Biochemist: The target is a Paenibacillus protein with a barstar (barnase inhibitor) domain. Its sequence is: MRTITYKHSKTDGLLGYELLPARYGEKWDQIQADSVFIYAGDFDYLIPYLKKHYPIVDPVTNDRYGYFDTSGFNPIAKALWTNILAEMKAYQTKDRELKAFIRSLVTWLEIQLEWADEIIIFGNL

The starting antibody Fv, numbered sequentially along each chain, is: VH: QVQLVQSGAEVKKPGASVKVSCKGSGYNLRGLIIHWVRQAPGQRLEWIGEIFFFTGLKKYNQKFKGRVTLTVDISASTAYMELSSLRSEDTAVYYCARRTTEKGLDIWGQGTLVTVSS VL: DVVMTQSPLSLPVTPGEPASISCRSSQSLLDDDGFNLLNWYLQKPGQSPQLLIYGASNRASGVPDRFSGSGSGTDFTLKISRVEAEDVGVYYCMQFLHGPWTFGQGTKVEIK

This is the structural model for those sequences.
Amino acid sequence: MRTITYKHSKTDGLLGYELLPARYGEKWDQIQADSVFIYAGDFDYLIPYLKKHYPIVDPVTNDRYGYFDTSGFNPIAKALWTNILAEMKAYQTKDRELKAFIRSLVTWLEIQLEWADEIIIFGNL
Amino acid sequence: QVQLVQSGAEVKKPGASVKVSCKGSGYNLRGLIIHWVRQAPGQRLEWIGEIFFFTGLKKYNQKFKGRVTLTVDISASTAYMELSSLRSEDTAVYYCARRTTEKGLDIWGQGTLVTVSS
Amino acid sequence: DVVMTQSPLSLPVTPGEPASISCRSSQSLLDDDGFNLLNWYLQKPGQSPQLLIYGASNRASGVPDRFSGSGSGTDFTLKISRVEAEDVGVYYCMQFLHGPWTFGQGTKVEIK
């Protein structure tokens, strides 16, 4: 598991989010091979892009998720990620380091969405 | 329908360890989060920690860090809580519970009495 | 840790009469989206806790409508409009916004 960072590190605490790409029907241990971690303070820049798409329904279980869960499981399907990516790519900022952070995450997301059915977000706040 | 069935009561001596199991039925391991809570006689409920089945991520109440270990066995649909260096103060009923996003701890196991005595 | 304080700790009631239980937290339980991460549980004699109210005011599935929850931020109330014999047990509030998750002391409801 690798970390994508802007300004935060393990010295700001161990709270944050794991993004796990997966295929429907695959074993749990195969899912963990490609994850990334983002510290909570850095992830705050992403939350508005995620929240606006809730509620979501997990197509695997048909469970409804009324809001983005900072302390739990967020099963975000590929089709929704495609919309989120378009919005993230349109983001404009003069902050060079923030731009690089967003680009690194977009690059990783695009690679994973070539094969994954979903990218799940686990928050441990 | 989700059900959580825990292992039976245990009697331990001080300094020993105990491992309590929590087996689920009717649940989807996807997104499952199991929490552990204990209740000493006449005391309030006390949160021990959580484990995410999907990733194996854990979070402990700092009070128990160093003595508690949470694990899962996905193939057996079972979560485990191990508490080491037992003291008489650890005598309690230990519960597992399922966490959901909106409802918190909505399904609880039946509880496991752990008695620590000389 | 967030301290949860219940009042009263003991509540003898006559069947058919109302009951009211207070829960106060040492910190706000409102999240950034305006949800109160506060639950109520009933632990009947010899049983595990069962969820009654989630998110301060939402009844869990199968919970009778005589149970209601209210409040926001730091002050919360559970009401039973008419207590029945099956309602005896210990009622707990729990917060799940701030780690570690914490419970109130419990309120023992019993028939007098």

Where does it sit?

Structural biologist: Across strands and loops that mix aromatic and charged residues. Every structure and effect here is computed, with no experimental confirmation. Each variant is compared with the parent, the best design so far.

Biochemist: What does light-chain Phe35 to Leu do?

Structural biologist: This CDR-L1 ring rests against target Tyr67. The variant scores level with the parent, which stays. Leucine keeps the contact, so a ring seems unnecessary.

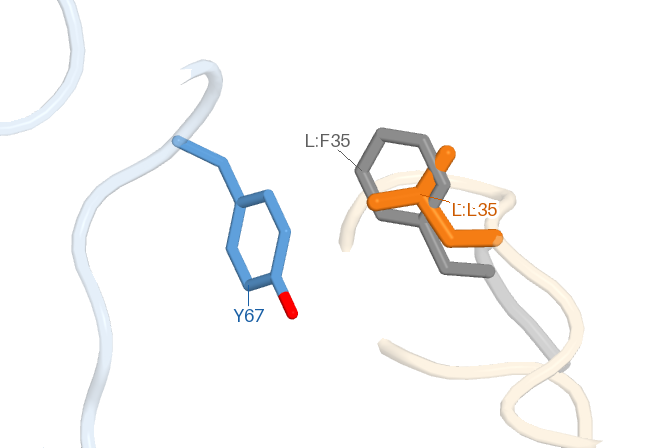
Light-chain Phe35 to Leu beside target Tyr67, with the old side chain gray, the new orange and the target blue. In every panel, a dashed line is a polar contact in that particular model; the text follows the consensus of the predictions, so the two can differ.

Biochemist: And heavy-chain Phe54 to Val?

Structural biologist: In CDR-H2, the phenylalanine contacts target Trp28, Phe73, Ile120 and Phe122, and its backbone hydrogen-bonds to Trp28. Predicted affinity increases greatly, making this the parent. Valine still meets target Trp28 and Phe122, while heavy-chain Arg30, Thr55 and Leu57 gain contacts with target Ile120, Glu18 and Phe122, respectively. A smaller residue probably lets its neighbors settle closer, although heavy-chain Glu102 loses its salt bridge to target Arg64.

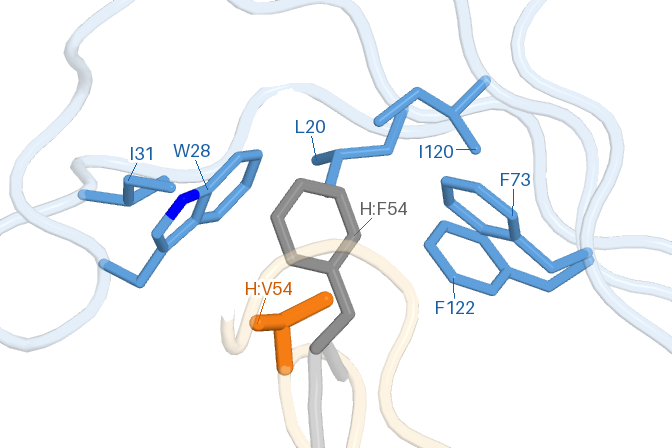
Heavy-chain Phe54 to Val near target Trp28, Phe73, Ile120 and Phe122.

Biochemist: What about light-chain Gly99 to Ser?

Structural biologist: This CDR-L3 glycine has no consistent target contact. Predicted affinity is essentially unchanged, and the parent stays. Serine only grazes target Leu125.

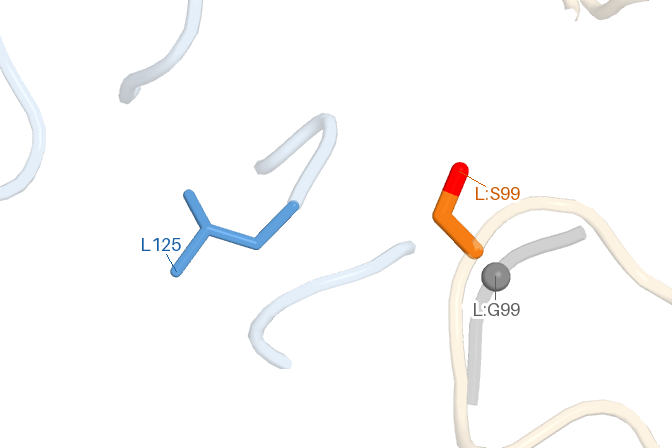
Light-chain Gly99 to Ser near target Leu125.

Biochemist: Heavy-chain Thr55 to Tyr?

Structural biologist: The CDR-H2 threonine lies against target Glu18, Leu20 and Phe122. The variant roughly ties and is not kept. Tyrosine reaches target Trp28, Ile31, Phe73 and Ile120, but heavy-chain Arg30, Val54 and Leu57 each give up some packing, perhaps cancelling the gain.

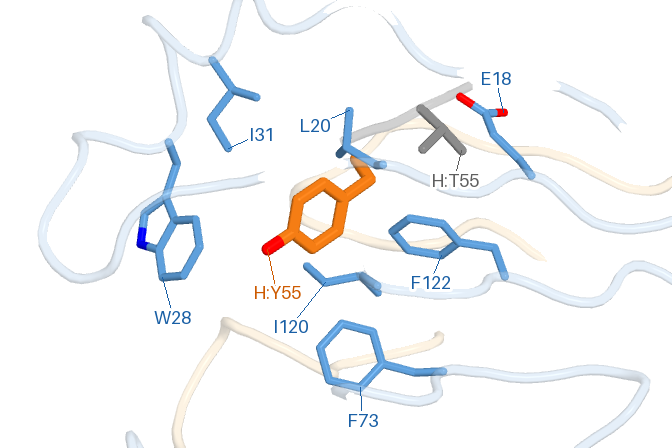
Heavy-chain Thr55 to Tyr among target Glu18, Leu20, Trp28 and Phe122.

Biochemist: How about heavy-chain Arg30 to Lys and Lys58 to His, with light-chain Asp33 to Leu?

Structural biologist: The CDR-H1 arginine forms salt bridges with target Asp58 and Glu118 and lies against Trp28, Val60, Phe73 and Ile120. The lysine brushes target Asn124, and the aspartate contacts target Tyr67. The variant scores far below the parent. It cannot be placed reliably on the target, so contacts offer no explanation.

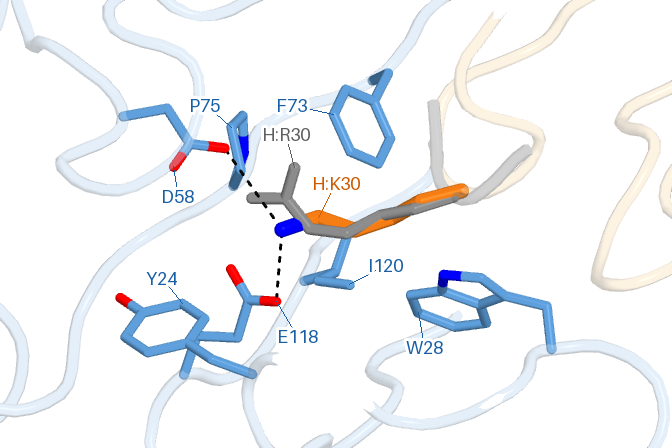
Heavy-chain Arg30 to Lys near target Trp28, Asp58, Phe73 and Glu118.

Biochemist: What happens with heavy-chain Phe52 to Leu?

Structural biologist: This CDR-H2 ring covers target Gly72, Phe122, Gly123 and Asn124. Predicted affinity decreases sharply. Leucine retains only target Phe122, suggesting that a flat ring fits better over the backbone those glycines expose.

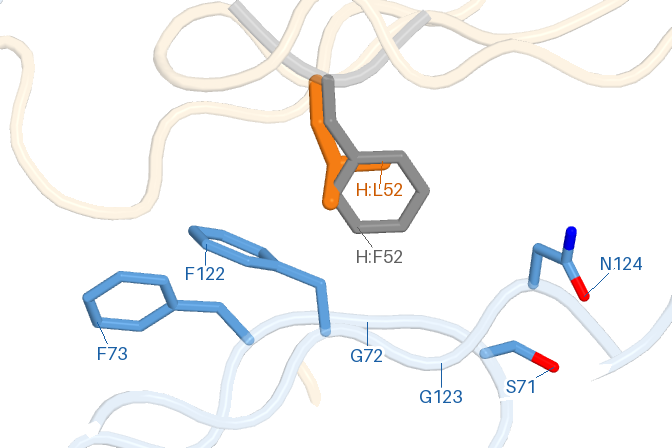
Heavy-chain Phe52 to Leu beside target Gly72, Phe122, Gly123 and Asn124.

Biochemist: And heavy-chain Ile33 to Leu, Val54 to Phe and Glu102 to Asn?

Structural biologist: The isoleucine meets target Gly72, the valine meets target Trp28 and Phe122, and the glutamate skims target Gly66. This scores below the parent. Asparagine hydrogen-bonds to the target Gly66 backbone, but leucine makes little contact, and heavy-chain Thr101 loses its hold on target Tyr67. Restoring the bulky phenylalanine, now against target Leu20, Trp28 and Ile31, may contribute, though its effect is not isolated here.

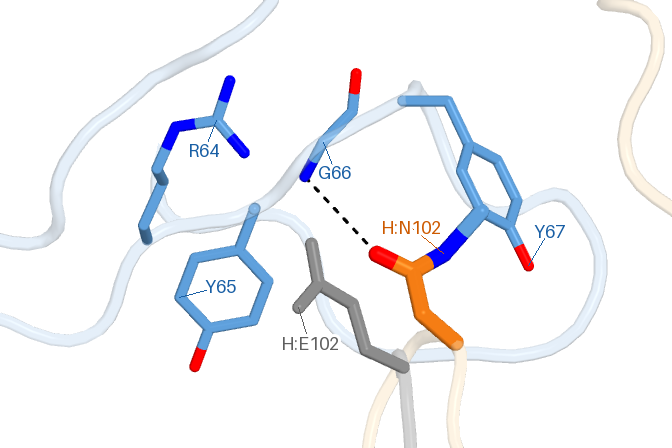
Heavy-chain Glu102 to Asn near target Gly66 and Tyr67.

Biochemist: What of heavy-chain Phe52 to Met and Thr101 to Val, with light-chain Phe35 to Tyr?

Structural biologist: The heavy-chain ring covers the target's glycine patch, the CDR-H3 threonine hydrogen-bonds to target Tyr67 and Asp69, and the light-chain ring touches target Tyr67. There is a large decrease in predicted affinity. Methionine misses target Gly123 and Asn124, valine lacks the hydroxyl for target Asp69, and tyrosine keeps the old contact. Either heavy-chain loss could matter.

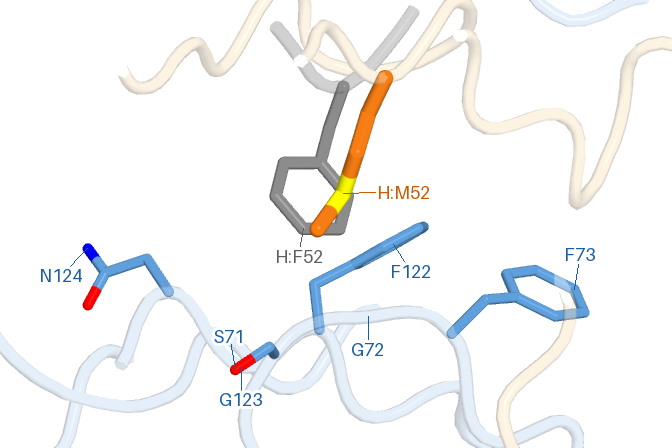
Heavy-chain Phe52 to Met beside target Gly72, Phe122, Gly123 and Asn124.

Biochemist: Light-chain Asp33 to Ser?

Structural biologist: The CDR-L1 aspartate sits against target Tyr67. The variant scores above the parent and replaces it. Serine hardly reaches that ring, so the contacts do not explain the gain. Removing a charge with no salt-bridge partner in the parent may help.

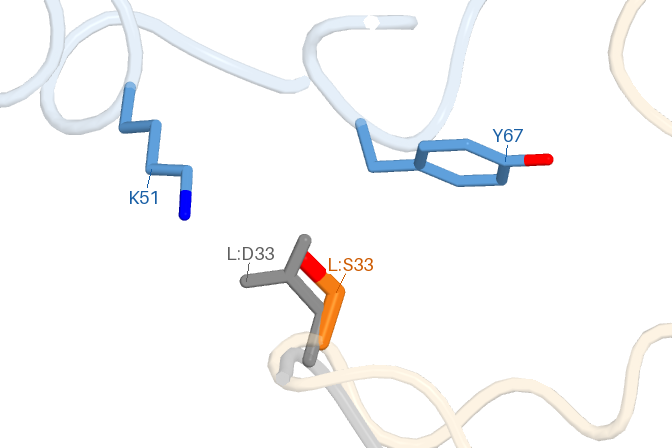
Light-chain Asp33 to Ser near target Lys51 and Tyr67.

Biochemist: How about heavy-chain Ile33 to Gln and Arg99 to Lys, with light-chain Gly99 to Ser?

Structural biologist: The isoleucine touches target Gly72, the arginine pairs with target Asp69 and hydrogen-bonds to Ser71, and the glycine has no regular partner. Predicted affinity increases, and all three carry forward. Glutamine adds a hydrogen bond to the target Ser71 backbone, while lysine keeps both the salt bridge and a bond to that backbone. Serine again brushes target Leu125. Since it is neutral alone, the heavy-chain pair seems the likelier source, but neither can be singled out.

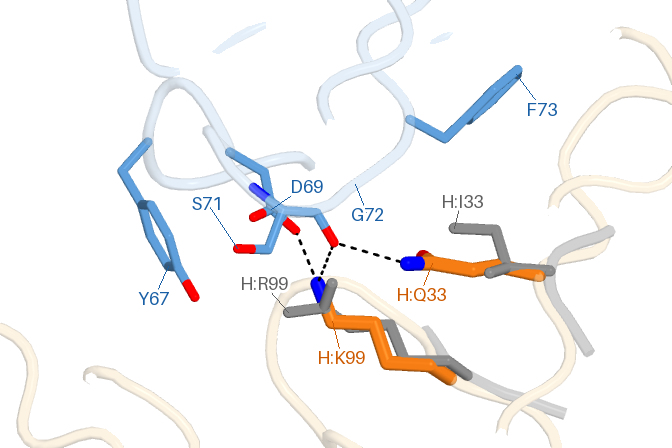
Heavy-chain Arg99 to Lys and Ile33 to Gln near target Asp69, Ser71 and Gly72.

Biochemist: And heavy-chain Glu50 to Leu and Leu57 to Arg, with light-chain Leu37 to Val?

Structural biologist: The glutamate grazes target Ser71 and Asn124. The heavy-chain leucine contacts target Phe37, Phe122 and Asn124, and the light-chain leucine meets target Tyr67. The result scores far below the parent. Arginine forms a salt bridge with target Glu18, but the antibody shifts and heavy-chain Gln33 loses its bond to target Ser71. The combination seems to disturb the overall fit.

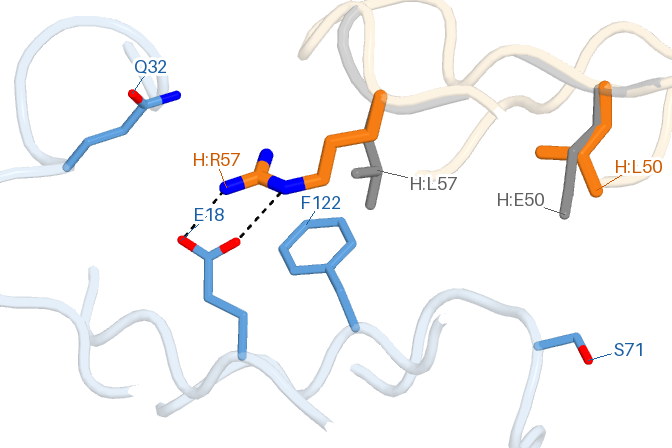
Heavy-chain Leu57 to Arg and Glu50 to Leu near target Glu18, Ser71 and Phe122, with the parent overlaid on the new pose.

Biochemist: What about heavy-chain Arg30 to Gly and Glu102 to Asp, with light-chain Leu37 to Gln?

Structural biologist: The arginine bridges target Asp58 and Glu118, the glutamate bonds to the target Gly66 backbone, and the leucine rests on target Tyr67. Predicted affinity decreases steeply. All three replacements make only glancing contacts. Losing the arginine's charge and packing is a plausible cause, though not an isolated one.

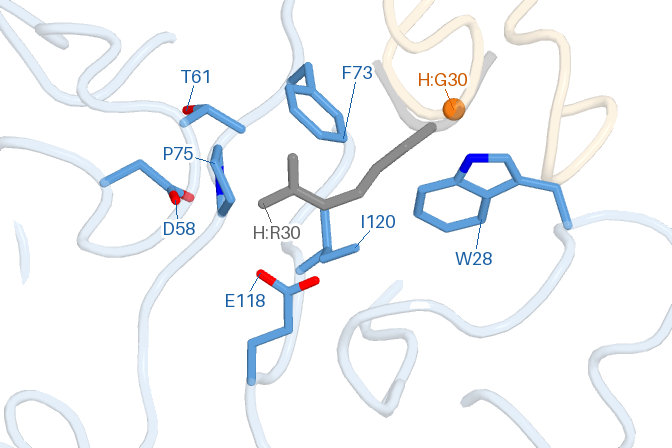
Heavy-chain Arg30 to Gly near target Trp28, Asp58, Phe73 and Glu118.

Biochemist: Light-chain Asp32 to Trp?

Structural biologist: This CDR-L1 aspartate forms a salt bridge with target Lys51. Predicted affinity holds steady, and the parent stays. Tryptophan lies against target Ile47 and Lys51, perhaps trading charge pairing for comparable packing.

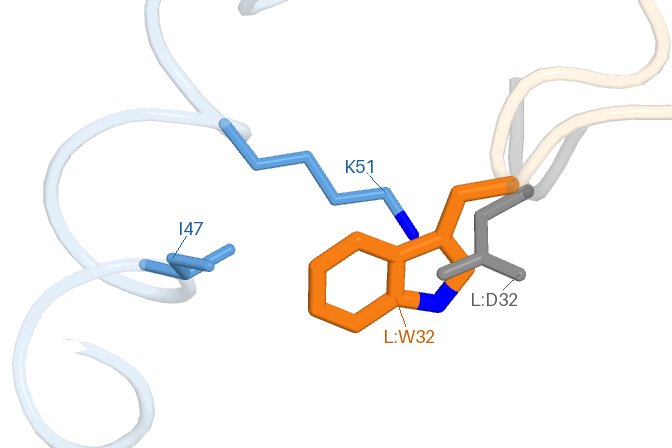
Light-chain Asp32 to Trp beside target Ile47 and Lys51.

Biochemist: And light-chain Asp32 to Gln?

Structural biologist: Starting from the same salt bridge, this scores about even and is not kept. Glutamine only skims target Lys51, so the bridge apparently adds little, even when no packing replaces it.

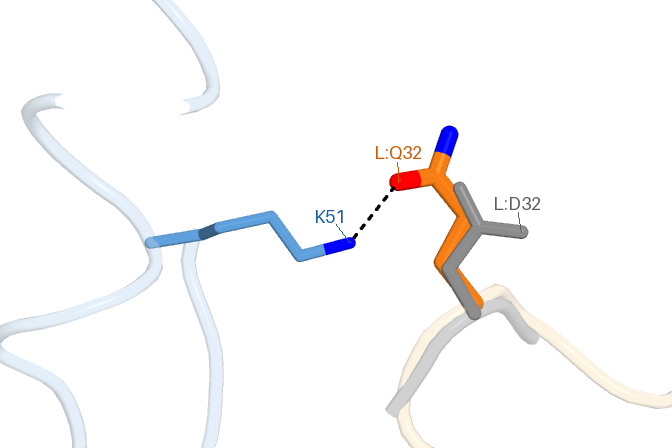
Light-chain Asp32 to Gln beside target Lys51.

Biochemist: What does heavy-chain Phe52 to Trp do?

Structural biologist: The ring now covers target Gly72, Phe73, Phe122 and Gly123. Tryptophan scores far below it. It keeps most of that packing and hydrogen-bonds to the target Gly123 backbone, but heavy-chain Leu57 loses target Phe122, and heavy-chain Glu102 loses its bond to target Gly66. The larger ring probably crowds the interface.

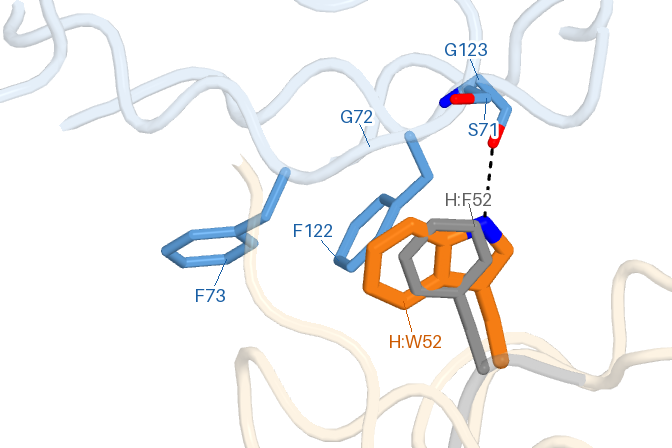
Heavy-chain Phe52 to Trp beside target Gly72, Phe73, Phe122 and Gly123.

Biochemist: Light-chain Phe35 to Tyr?

Structural biologist: The phenylalanine contacts target Gly66 and Tyr67. Predicted affinity is about the same, so the parent remains. Tyrosine preserves both contacts, and a new salt bridge from heavy-chain Lys65 to target Asp12 brings no evident benefit.

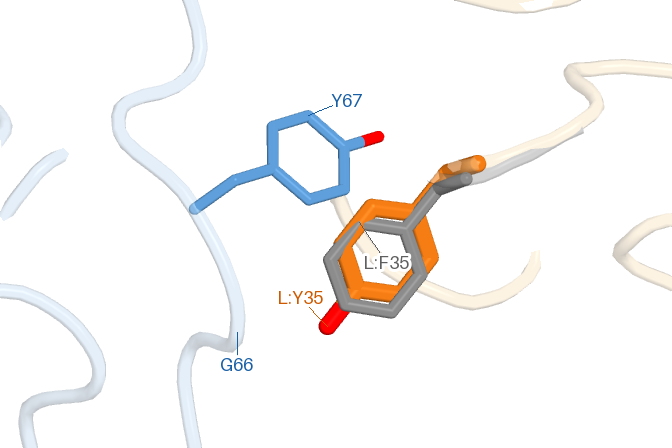
Light-chain Phe35 to Tyr beside target Gly66 and Tyr67.

Biochemist: Which design is best overall?

Structural biologist: The one combining heavy-chain Ile33 to Gln, Phe54 to Val and Arg99 to Lys with light-chain Asp33 to Ser and Gly99 to Ser. It scores far above the start, with a confidently predicted interface. Its sequence is: VH: QVQLVQSGAEVKKPGASVKVSCKGSGYNLRGLQIHWVRQAPGQRLEWIGEIFFVTGLKKYNQKFKGRVTLTVDISASTAYMELSSLRSEDTAVYYCARKTTEKGLDIWGQGTLVTVSS VL: DVVMTQSPLSLPVTPGEPASISCRSSQSLLDDSGFNLLNWYLQKPGQSPQLLIYGASNRASGVPDRFSGSGSGTDFTLKISRVEAEDVGVYYCMQFLHSPWTFGQGTKVEIK

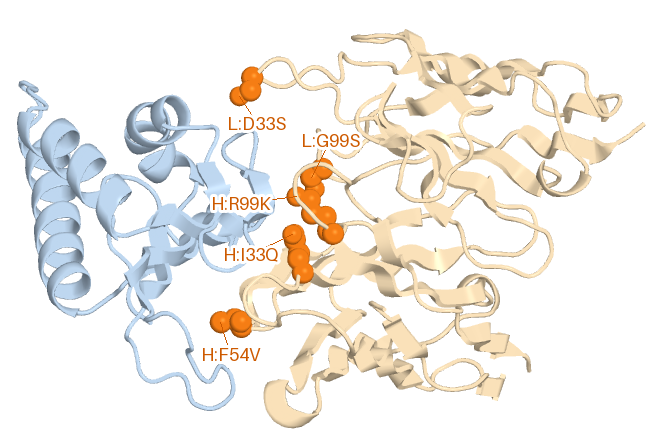
The final complex, with the target pale blue, the antibody pale orange and changed side chains as orange spheres.

Biochemist: So what does this target want from a binder?

Structural biologist: The predictions favor an interface carried by the heavy chain. The clearest preferences are heavy-chain Phe52 over target Gly72 and Gly123, where both leucine and tryptophan score far lower, and compact heavy-chain Val54 beside target Trp28.

Less directly, combined changes favor heavy-chain Arg30 against target Asp58 and Glu118, hydrophobic heavy-chain Leu57 on target Phe122, and polar heavy-chain Gln33, Lys99 and Thr101 around target Asp69 and Ser71.

Light-chain positions 32 and 35 tolerate the replacements tried, while light-chain position 33 favors serine over aspartate. The predictions discourage resizing heavy-chain Phe52, putting a bulky ring at heavy-chain position 54, and combinations that remove heavy-chain Arg30.